User: On a CBS domain-containing protein, one helix face and the nearby loops form the surface covered by an 87-residue minibinder. How do the two fit together?

Target: MNAKEKVIKVNEVMTPEVKTIDGLATVAEAIQSMKEKKYGALIVDRRDEHDEYGFITVQGIARHVIENNLSPERVHVYEVMNKPVLSVRPDMNIRYAIRLLEQIDHGRALVIKDGKAVGIVTMYDMVIHYMDSNA

Starting binder: MYLSESEDEGYPAVLRFRVGGKLIYRITDPKDYTEEEIRELAKLFDSKEYEVVLKLDGEVVEEHIFYDIDDAIKMYKLLLKVVEKNN

The predicted pose of the binder on its target:
């Protein structure tokens, strides 16, 4: 039996794929992408290395476009996205990532290495893959 | 290089203003400034680099440089929720 505290890093449990959409895309294009991939959210790509990634969700689209009777074809993603996105580094101990997600009440964090998005981590990832990681 | 005593101030969330990579000023107590005052500090210093830092249990868990003051303020406010929830 191993009595030592298990130390697991974000990069050991994260989803290493990040799907992005351009901020200049329309909300209609975002909806289509969400339908095709069966995701309720997309990362919005930054315009340059000094910009921040954004996050657009079905809830945000519902609140800011549909509820206001705006045309998804005439609204751009950057107009309704949330920015900045909560980010974590790949080598962060997941105990801190869990605390951040819990206390900020976010469903996910973007994993960033050297200023670039390399993955997404959720509470689900950290719990479900905890026992799969070798410490 | 300027080594800062801010690392010993005990504030877990900090917003730093940098010019040319050099730390010029920092905000530690969120009650010291409003959002608009923070924007005015950025103008006053002509700062283009805004670093948000969070420490938990002596560990730096967030450290991110922003180039837009509004993005930096938004992140700072998010991280303050982590600090404030432990009251």
């Amino acid at each position: 039996m191993n009595a030592k505290e298990k130390v697991i890093k974000v990069n050991e449990v994260m989803t290493p794929e990040v799907k992005t959409i351009d901020g200049l895309a329309t909300v209609a294009e975002a909806i289509q992408s969400m339908k095709e991939k069966k995701y309720g959210a997309l990362i919005v790509d930054r315009r340059d290395e000094h910009d921040e990634y954004g996050f657009i969700t079905v809830q945000g689209i519902a609140r800011h476009v549909i509820e206001n009777n705006l045309s998804p074809e005439r609204v751009h993603v950057y107009e309704v996205m949330n920015k900045p996105v909560l980010s974590v580094r790949p080598d962060m101990n997941i105990r801190y990532a869990i605390r951040l997600l819990e206390q900020i009440d976010h469903g996910r964090a973007l994993v960033i290495k050297d200023g670039k998005a390399v993955g997404i981590v959720t509470m689900y990832d950290m719990v479900i893959h905890y026992m799969d990681s070798n410490a | 290089m300027y080594l800062s005593e801010s690392e010993d101030e005990g504030y877990p969330a900090v917003l730093r203003f940098r010019v040319g990579g050099k730390l010029i000023y920092r905000i530690t107590d969120p009650k010291d400034y409003t959002e608009e005052e923070i924007r005015e500090l950025a103008k006053l210093f002509d700062s283009k680099e805004y670093e948000v830092v969070l420490k938990l249990d002596g560990e730096v868990v967030e450290e991110h440089i922003f180039y837009d003051i509004d993005d930096a303020i938004k992140m700072y406010k998010l991280l303050l929720k982590v600090v404030e929830k432990n009251n």

Model: The binder mainly uses its fourth strand and second helix. They cover the target's helical Tyr96, Leu100 and Ile104 and its loop residue Pro84, among charged target residues such as Glu52, Lys83, Arg89 and Arg99. All structures and binding effects here are computed estimates that experiments would have to confirm.

User: Call the best design so far the template. What does Glu62Tyr do to the starting one?

Model: It is expected to help, and this variant becomes the template. On the fourth strand, glutamate lay against target Leu100, whereas tyrosine rests on target Ser87. Removing a charge beside a hydrophobic residue may outweigh losing the binder's Asp57 salt bridge to target Arg95 and its Val61 backbone hydrogen bond to target Arg89.

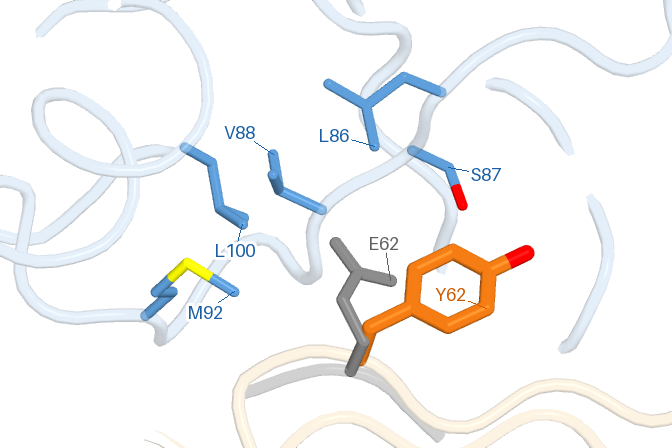
Glu62Tyr is shown with the old side chain gray, the new one orange, and target residues including Leu86, Ser87 and Leu100 blue. Dashes in these pictures mark polar contacts in a single prediction; the discussion ignores those that don't recur across predictions.

User: What about Asp57Arg + Leu78Thr + Asn86Glu?

Model: Together they are predicted to hurt. The binder's loop residue Asp57 paired with target Arg99, but arginine puts a positive charge near target Arg95 and Arg99. On the second helix, Leu78 covered target Ile104 and His106, while threonine only grazes Ile104. A new salt bridge from Glu86 to target Arg99 apparently cannot compensate.

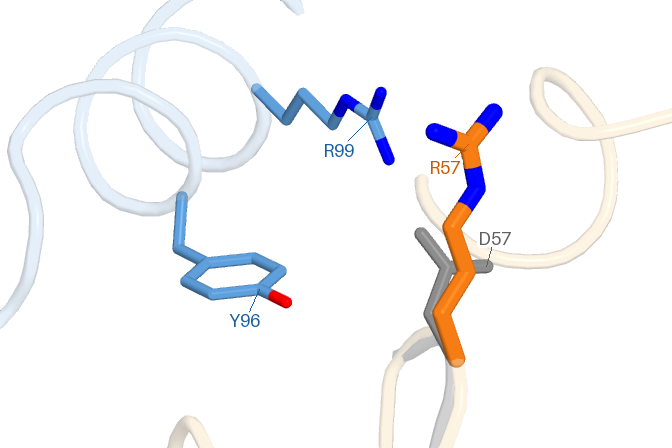
Asp57Arg appears beside target Tyr96 and Arg99.

User: And Val61Gln + Met75Val + Val82Met?

Model: Little change is expected, so the template stays. The binder shifts: Gln61 gives up target Leu100 and hydrogen-bonds to the backbone of target Asn93, Val75 loses target Pro84, and Met82 trades target Gln103 and Ile104 for Tyr96, Arg99 and Leu100. The new contacts may offset lost salt bridges to target Arg89 and Arg99.

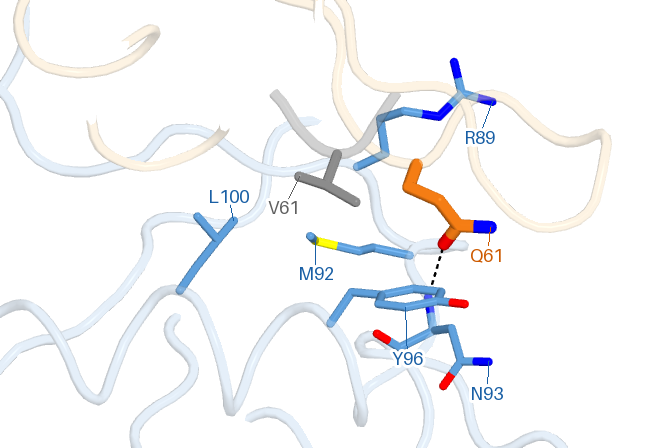
Val61Gln is drawn among target Arg89, Asn93, Tyr96 and Leu100.

User: How does Leu56Glu + Tyr67Phe + Leu78Asp fare?

Model: This variant is expected to hurt. Glu56, on the third strand, turns packing against target Arg99 into a salt bridge, and loop residue Phe67 still meets target His50. Asp78, however, loses target His106 and sets a charge against hydrophobic Ile104, a plausible cost. The binder's Asp71 also loses its bridge to target Lys83.

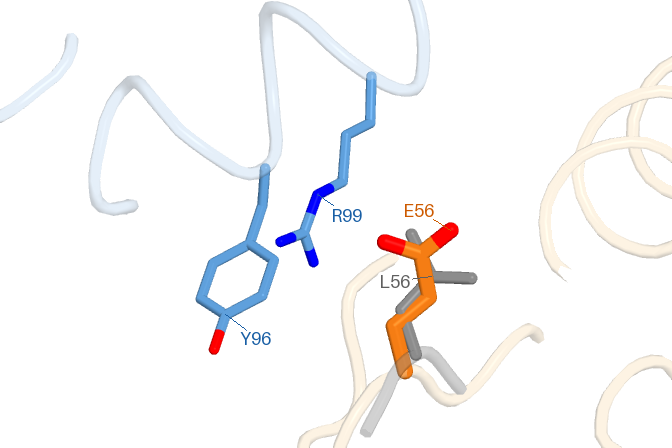
Leu56Glu is shown with target Tyr96 and Arg99.

User: What happens with Glu59Asp + Phe66Ser + Lys74Met?

Model: They are predicted to hurt badly, and the binder can no longer be placed reliably. In the template, Glu59 pairs with target Arg89, Phe66 lies across target Glu52 and Pro84, and Lys74 also touches that proline. Losing the aromatic ring could matter, though its effect is not isolated.

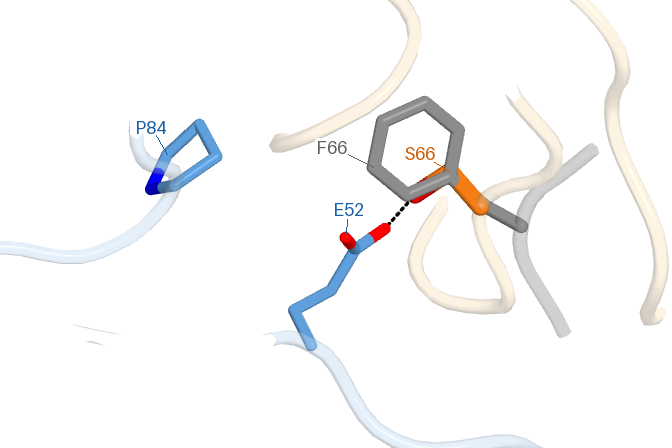
Phe66Ser appears with target Glu52 and Pro84.

User: What does Asp32Asn do?

Model: It should make little difference and is not kept. This binder loop position has no lasting target contact with either side chain. Elsewhere, binder Asn86 gains a hydrogen bond to target Gln103, without evident benefit.

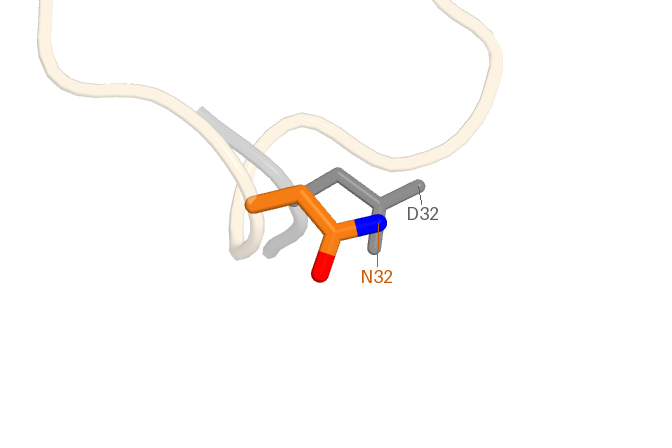
Asp32Asn is shown with no target residue close enough to draw.

User: How about Asp57Met + Asp71Glu + Lys74His?

Model: The combination is expected to hurt. Met57 leans on target Tyr96 in place of the salt bridge to Arg99. On the second helix, Glu71 still pairs with target Lys83 but sits near the like charge of target Glu52 instead of Asp51, and His74 keeps the contact with target Pro84. The lost bridge is one possible cause.

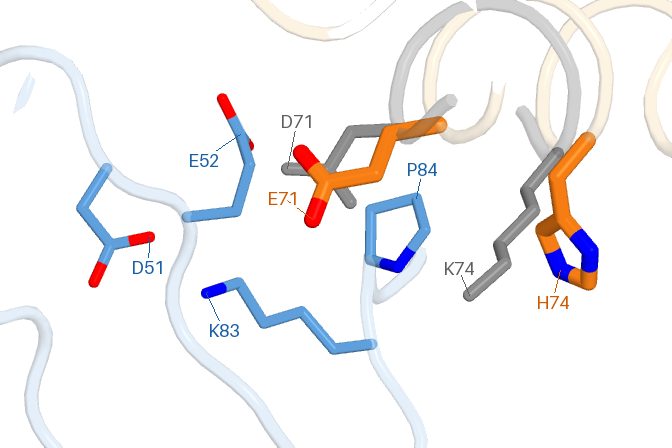
Asp71Glu + Lys74His is drawn with target Asp51, Glu52, Lys83 and Pro84.

User: And Leu56Gly + Asp57Asn + Val82Leu?

Model: These are predicted to hurt severely. Binder positions 56 and 57 let go of target Tyr96 and Arg99, and the neighboring strand loses its salt bridge and backbone hydrogen bond to target Arg89. Leu82 meets target Gln103 and Ile104 as valine did, which suggests the trouble lies around the flexible glycine and its loop.

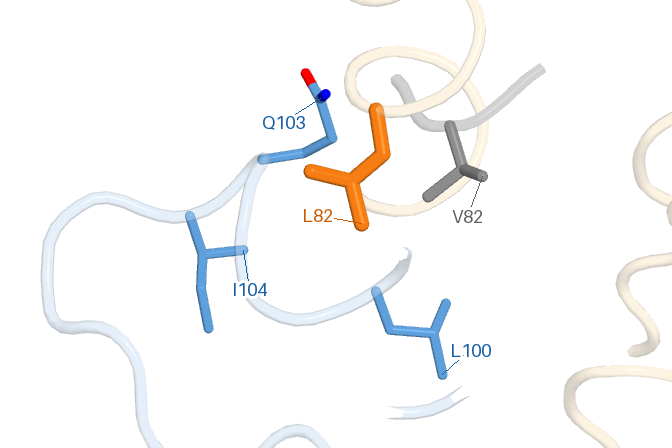
Val82Leu appears beside target Leu100, Gln103 and Ile104.

User: What is the effect of Leu23Ile?

Model: Essentially none is predicted, and the template stands. These similar hydrophobic side chains occupy a position on the binder's second strand where neither steadily touches the target.

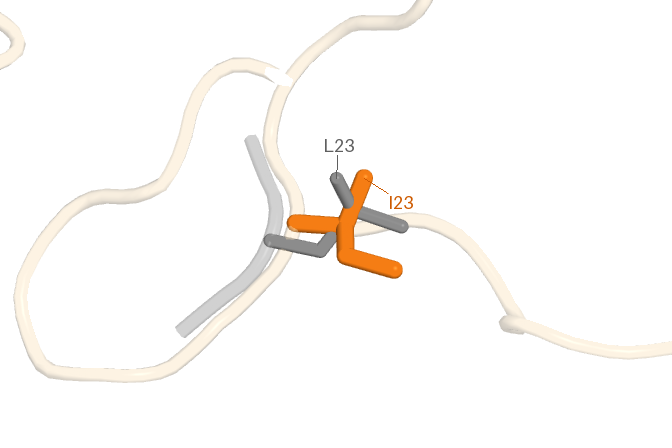
Leu23Ile is shown without any target residue in drawing range.

User: What of Glu59Gln + Leu79Ile + Val82Trp?

Model: That set is expected to hurt. Gln59 stays on target Tyr96 but loses the bridge to Arg89, and Ile79 drops a faint contact with target Leu86 and Ile104. Trp82 exchanges target Ile104 for Leu100. Its bulk may fit poorly, but the contacts do not single out a cause.

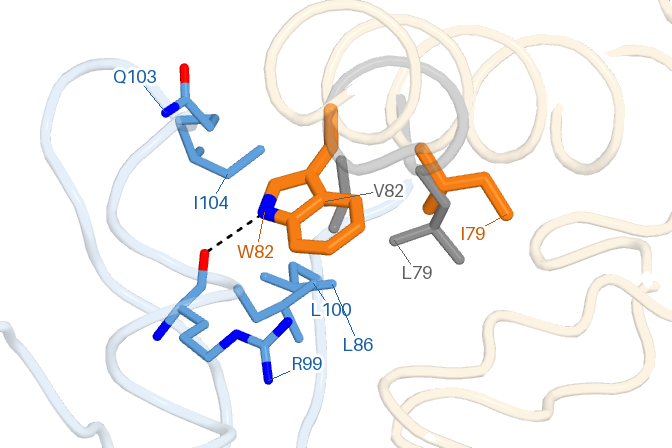
Val82Trp + Leu79Ile is drawn with target Leu86, Leu100, Gln103 and Ile104.

User: How does Leu44Glu compare?

Model: It comes out about level in the predictions and is not carried forward. The charge lands on the binder's first helix, where neither leucine nor glutamate holds a target contact.

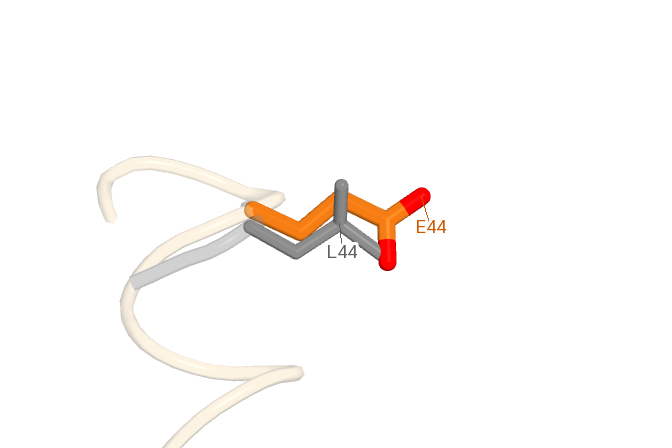
Leu44Glu appears with no target residue near enough to show.

User: What about Asp71Tyr + Leu79Arg + Val82Ala?

Model: They are expected to hurt a great deal. Tyr71 touches target Lys83 but cannot form aspartate's salt bridge. Arg79 brings a charged side chain to hydrophobic target Leu86, and Ala82 replaces packing on target Gln103 and Ile104 with a backbone hydrogen bond to Gln103. Each could contribute.

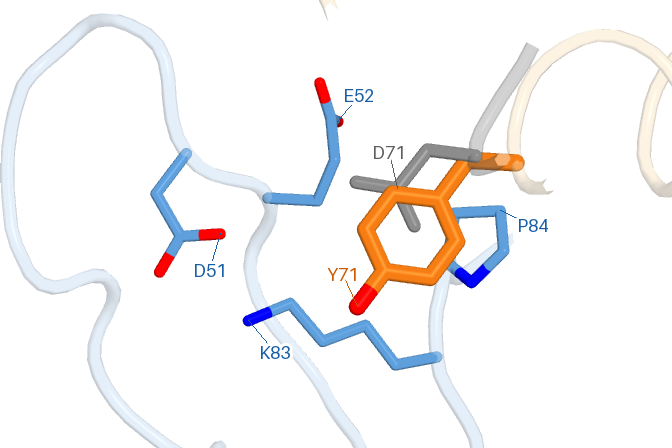
Asp71Tyr is shown among target Asp51, Glu52, Lys83 and Pro84.

User: And His64Tyr?

Model: This substitution is predicted to hurt. On the fourth strand, both side chains hydrogen-bond to target Glu52, and tyrosine adds packing against it. The contacts do not explain the preference for histidine.

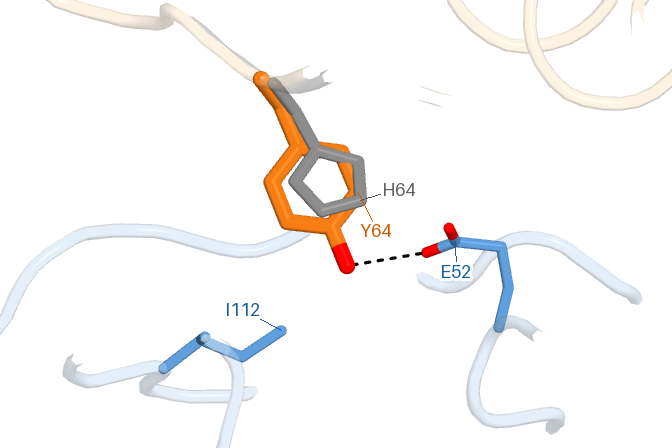
His64Tyr appears with target Glu52 and Ile112.

User: What comes of Glu59Arg + Phe66Ser + Tyr67Trp?

Model: It is expected to hurt sharply, leaving no dependable binding arrangement. The replaced residues touched target Arg89, Tyr96, Glu52, Pro84 and His50. Both variants containing Phe66Ser behave this way, which points toward the lost ring, although both also alter binder position 59.

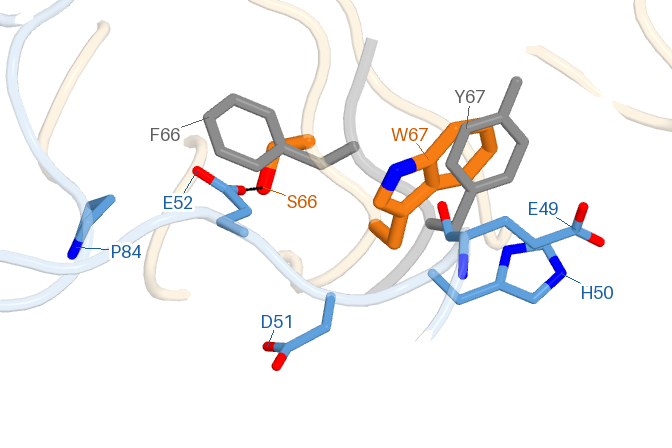
Tyr67Trp + Phe66Ser is drawn near target His50, Asp51, Glu52 and Pro84.

User: How about Thr34Asp + Glu37Lys + Glu59Lys?

Model: These are expected to help, and all three enter the template. Binder positions 34, in a loop, and 37, on the first helix, remain without steady target contact. Lys59 keeps target Tyr96 but gives up the bridge to Arg89.

Elsewhere, binder Tyr62 gains target Leu86, binder Met75 moves from Leu86 to target Val85, and binder Val82 gains target Leu100. Binder Leu56 leaves target Arg99, and binder Asp71 loses its bridge to target Lys83. Repacking may explain the gain, but the new Leu86 contact also appears in poorer variants, and no single substitution can be credited.

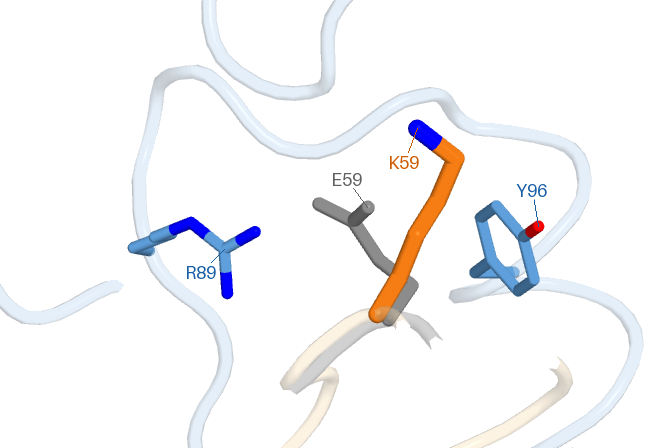
Glu59Lys is shown beside target Arg89 and Tyr96.

User: What does Leu54Glu do?

Model: It is predicted to hurt greatly, with no trustworthy placement on the target. Leu54, on the binder's third strand, only brushes target Leu100. Glutamate may bury a charge there or disturb the binder's own fold.

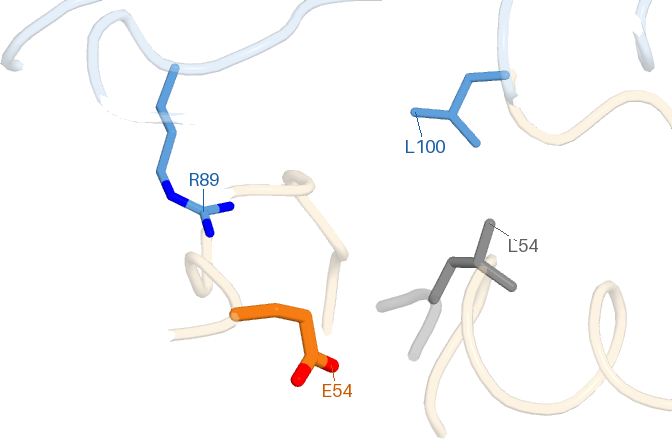
Leu54Glu is laid onto the template's pose, with target Arg89 and Leu100.

User: Which design is best overall?

Model: The one carrying Thr34Asp + Glu37Lys + Glu59Lys + Glu62Tyr. It is predicted to be far better than the start, with a confidently modelled interface.

Final binder: MYLSESEDEGYPAVLRFRVGGKLIYRITDPKDYDEEKIRELAKLFDSKEYEVVLKLDGKVVYEHIFYDIDDAIKMYKLLLKVVEKNN

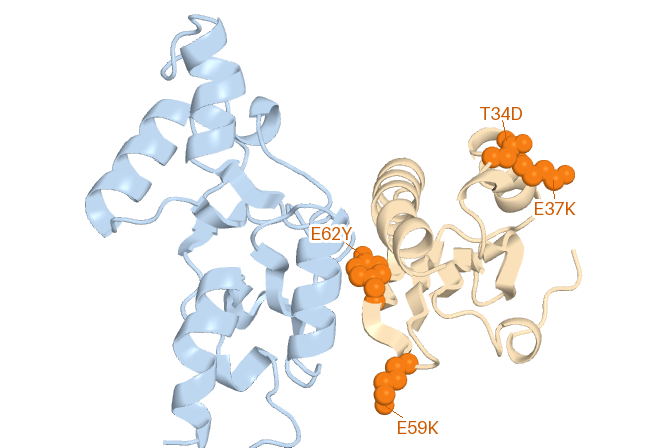
The final complex shows the target in pale blue and the binder in pale orange, with side chains that differ from the start as orange spheres.

User: So what does this target want from a binder?

Model: The predictions favor hydrophobic cover for the target helix: binder Leu56 and Val61 on target Tyr96, and binder Leu78 and Val82 around target Leu100, Gln103 and Ile104. Along the target loops, they favor aromatic Tyr62 and Phe66 on the binder, with Met75, covering target Pro84 through Leu86. Polar support comes from the binder's acidic Asp57 facing target Arg99, its His64 facing target Glu52, and its Val60 backbone bonding to target Arg89. Salt bridges to target Arg89 and Lys83 appear dispensable.

On the binder, single substitutions argue against glutamate at 54 and tyrosine at 64. Combined variants warn, less certainly, against shrinking 56 or 66, removing the acid at 57, making 78 polar, and putting alanine or tryptophan at 82.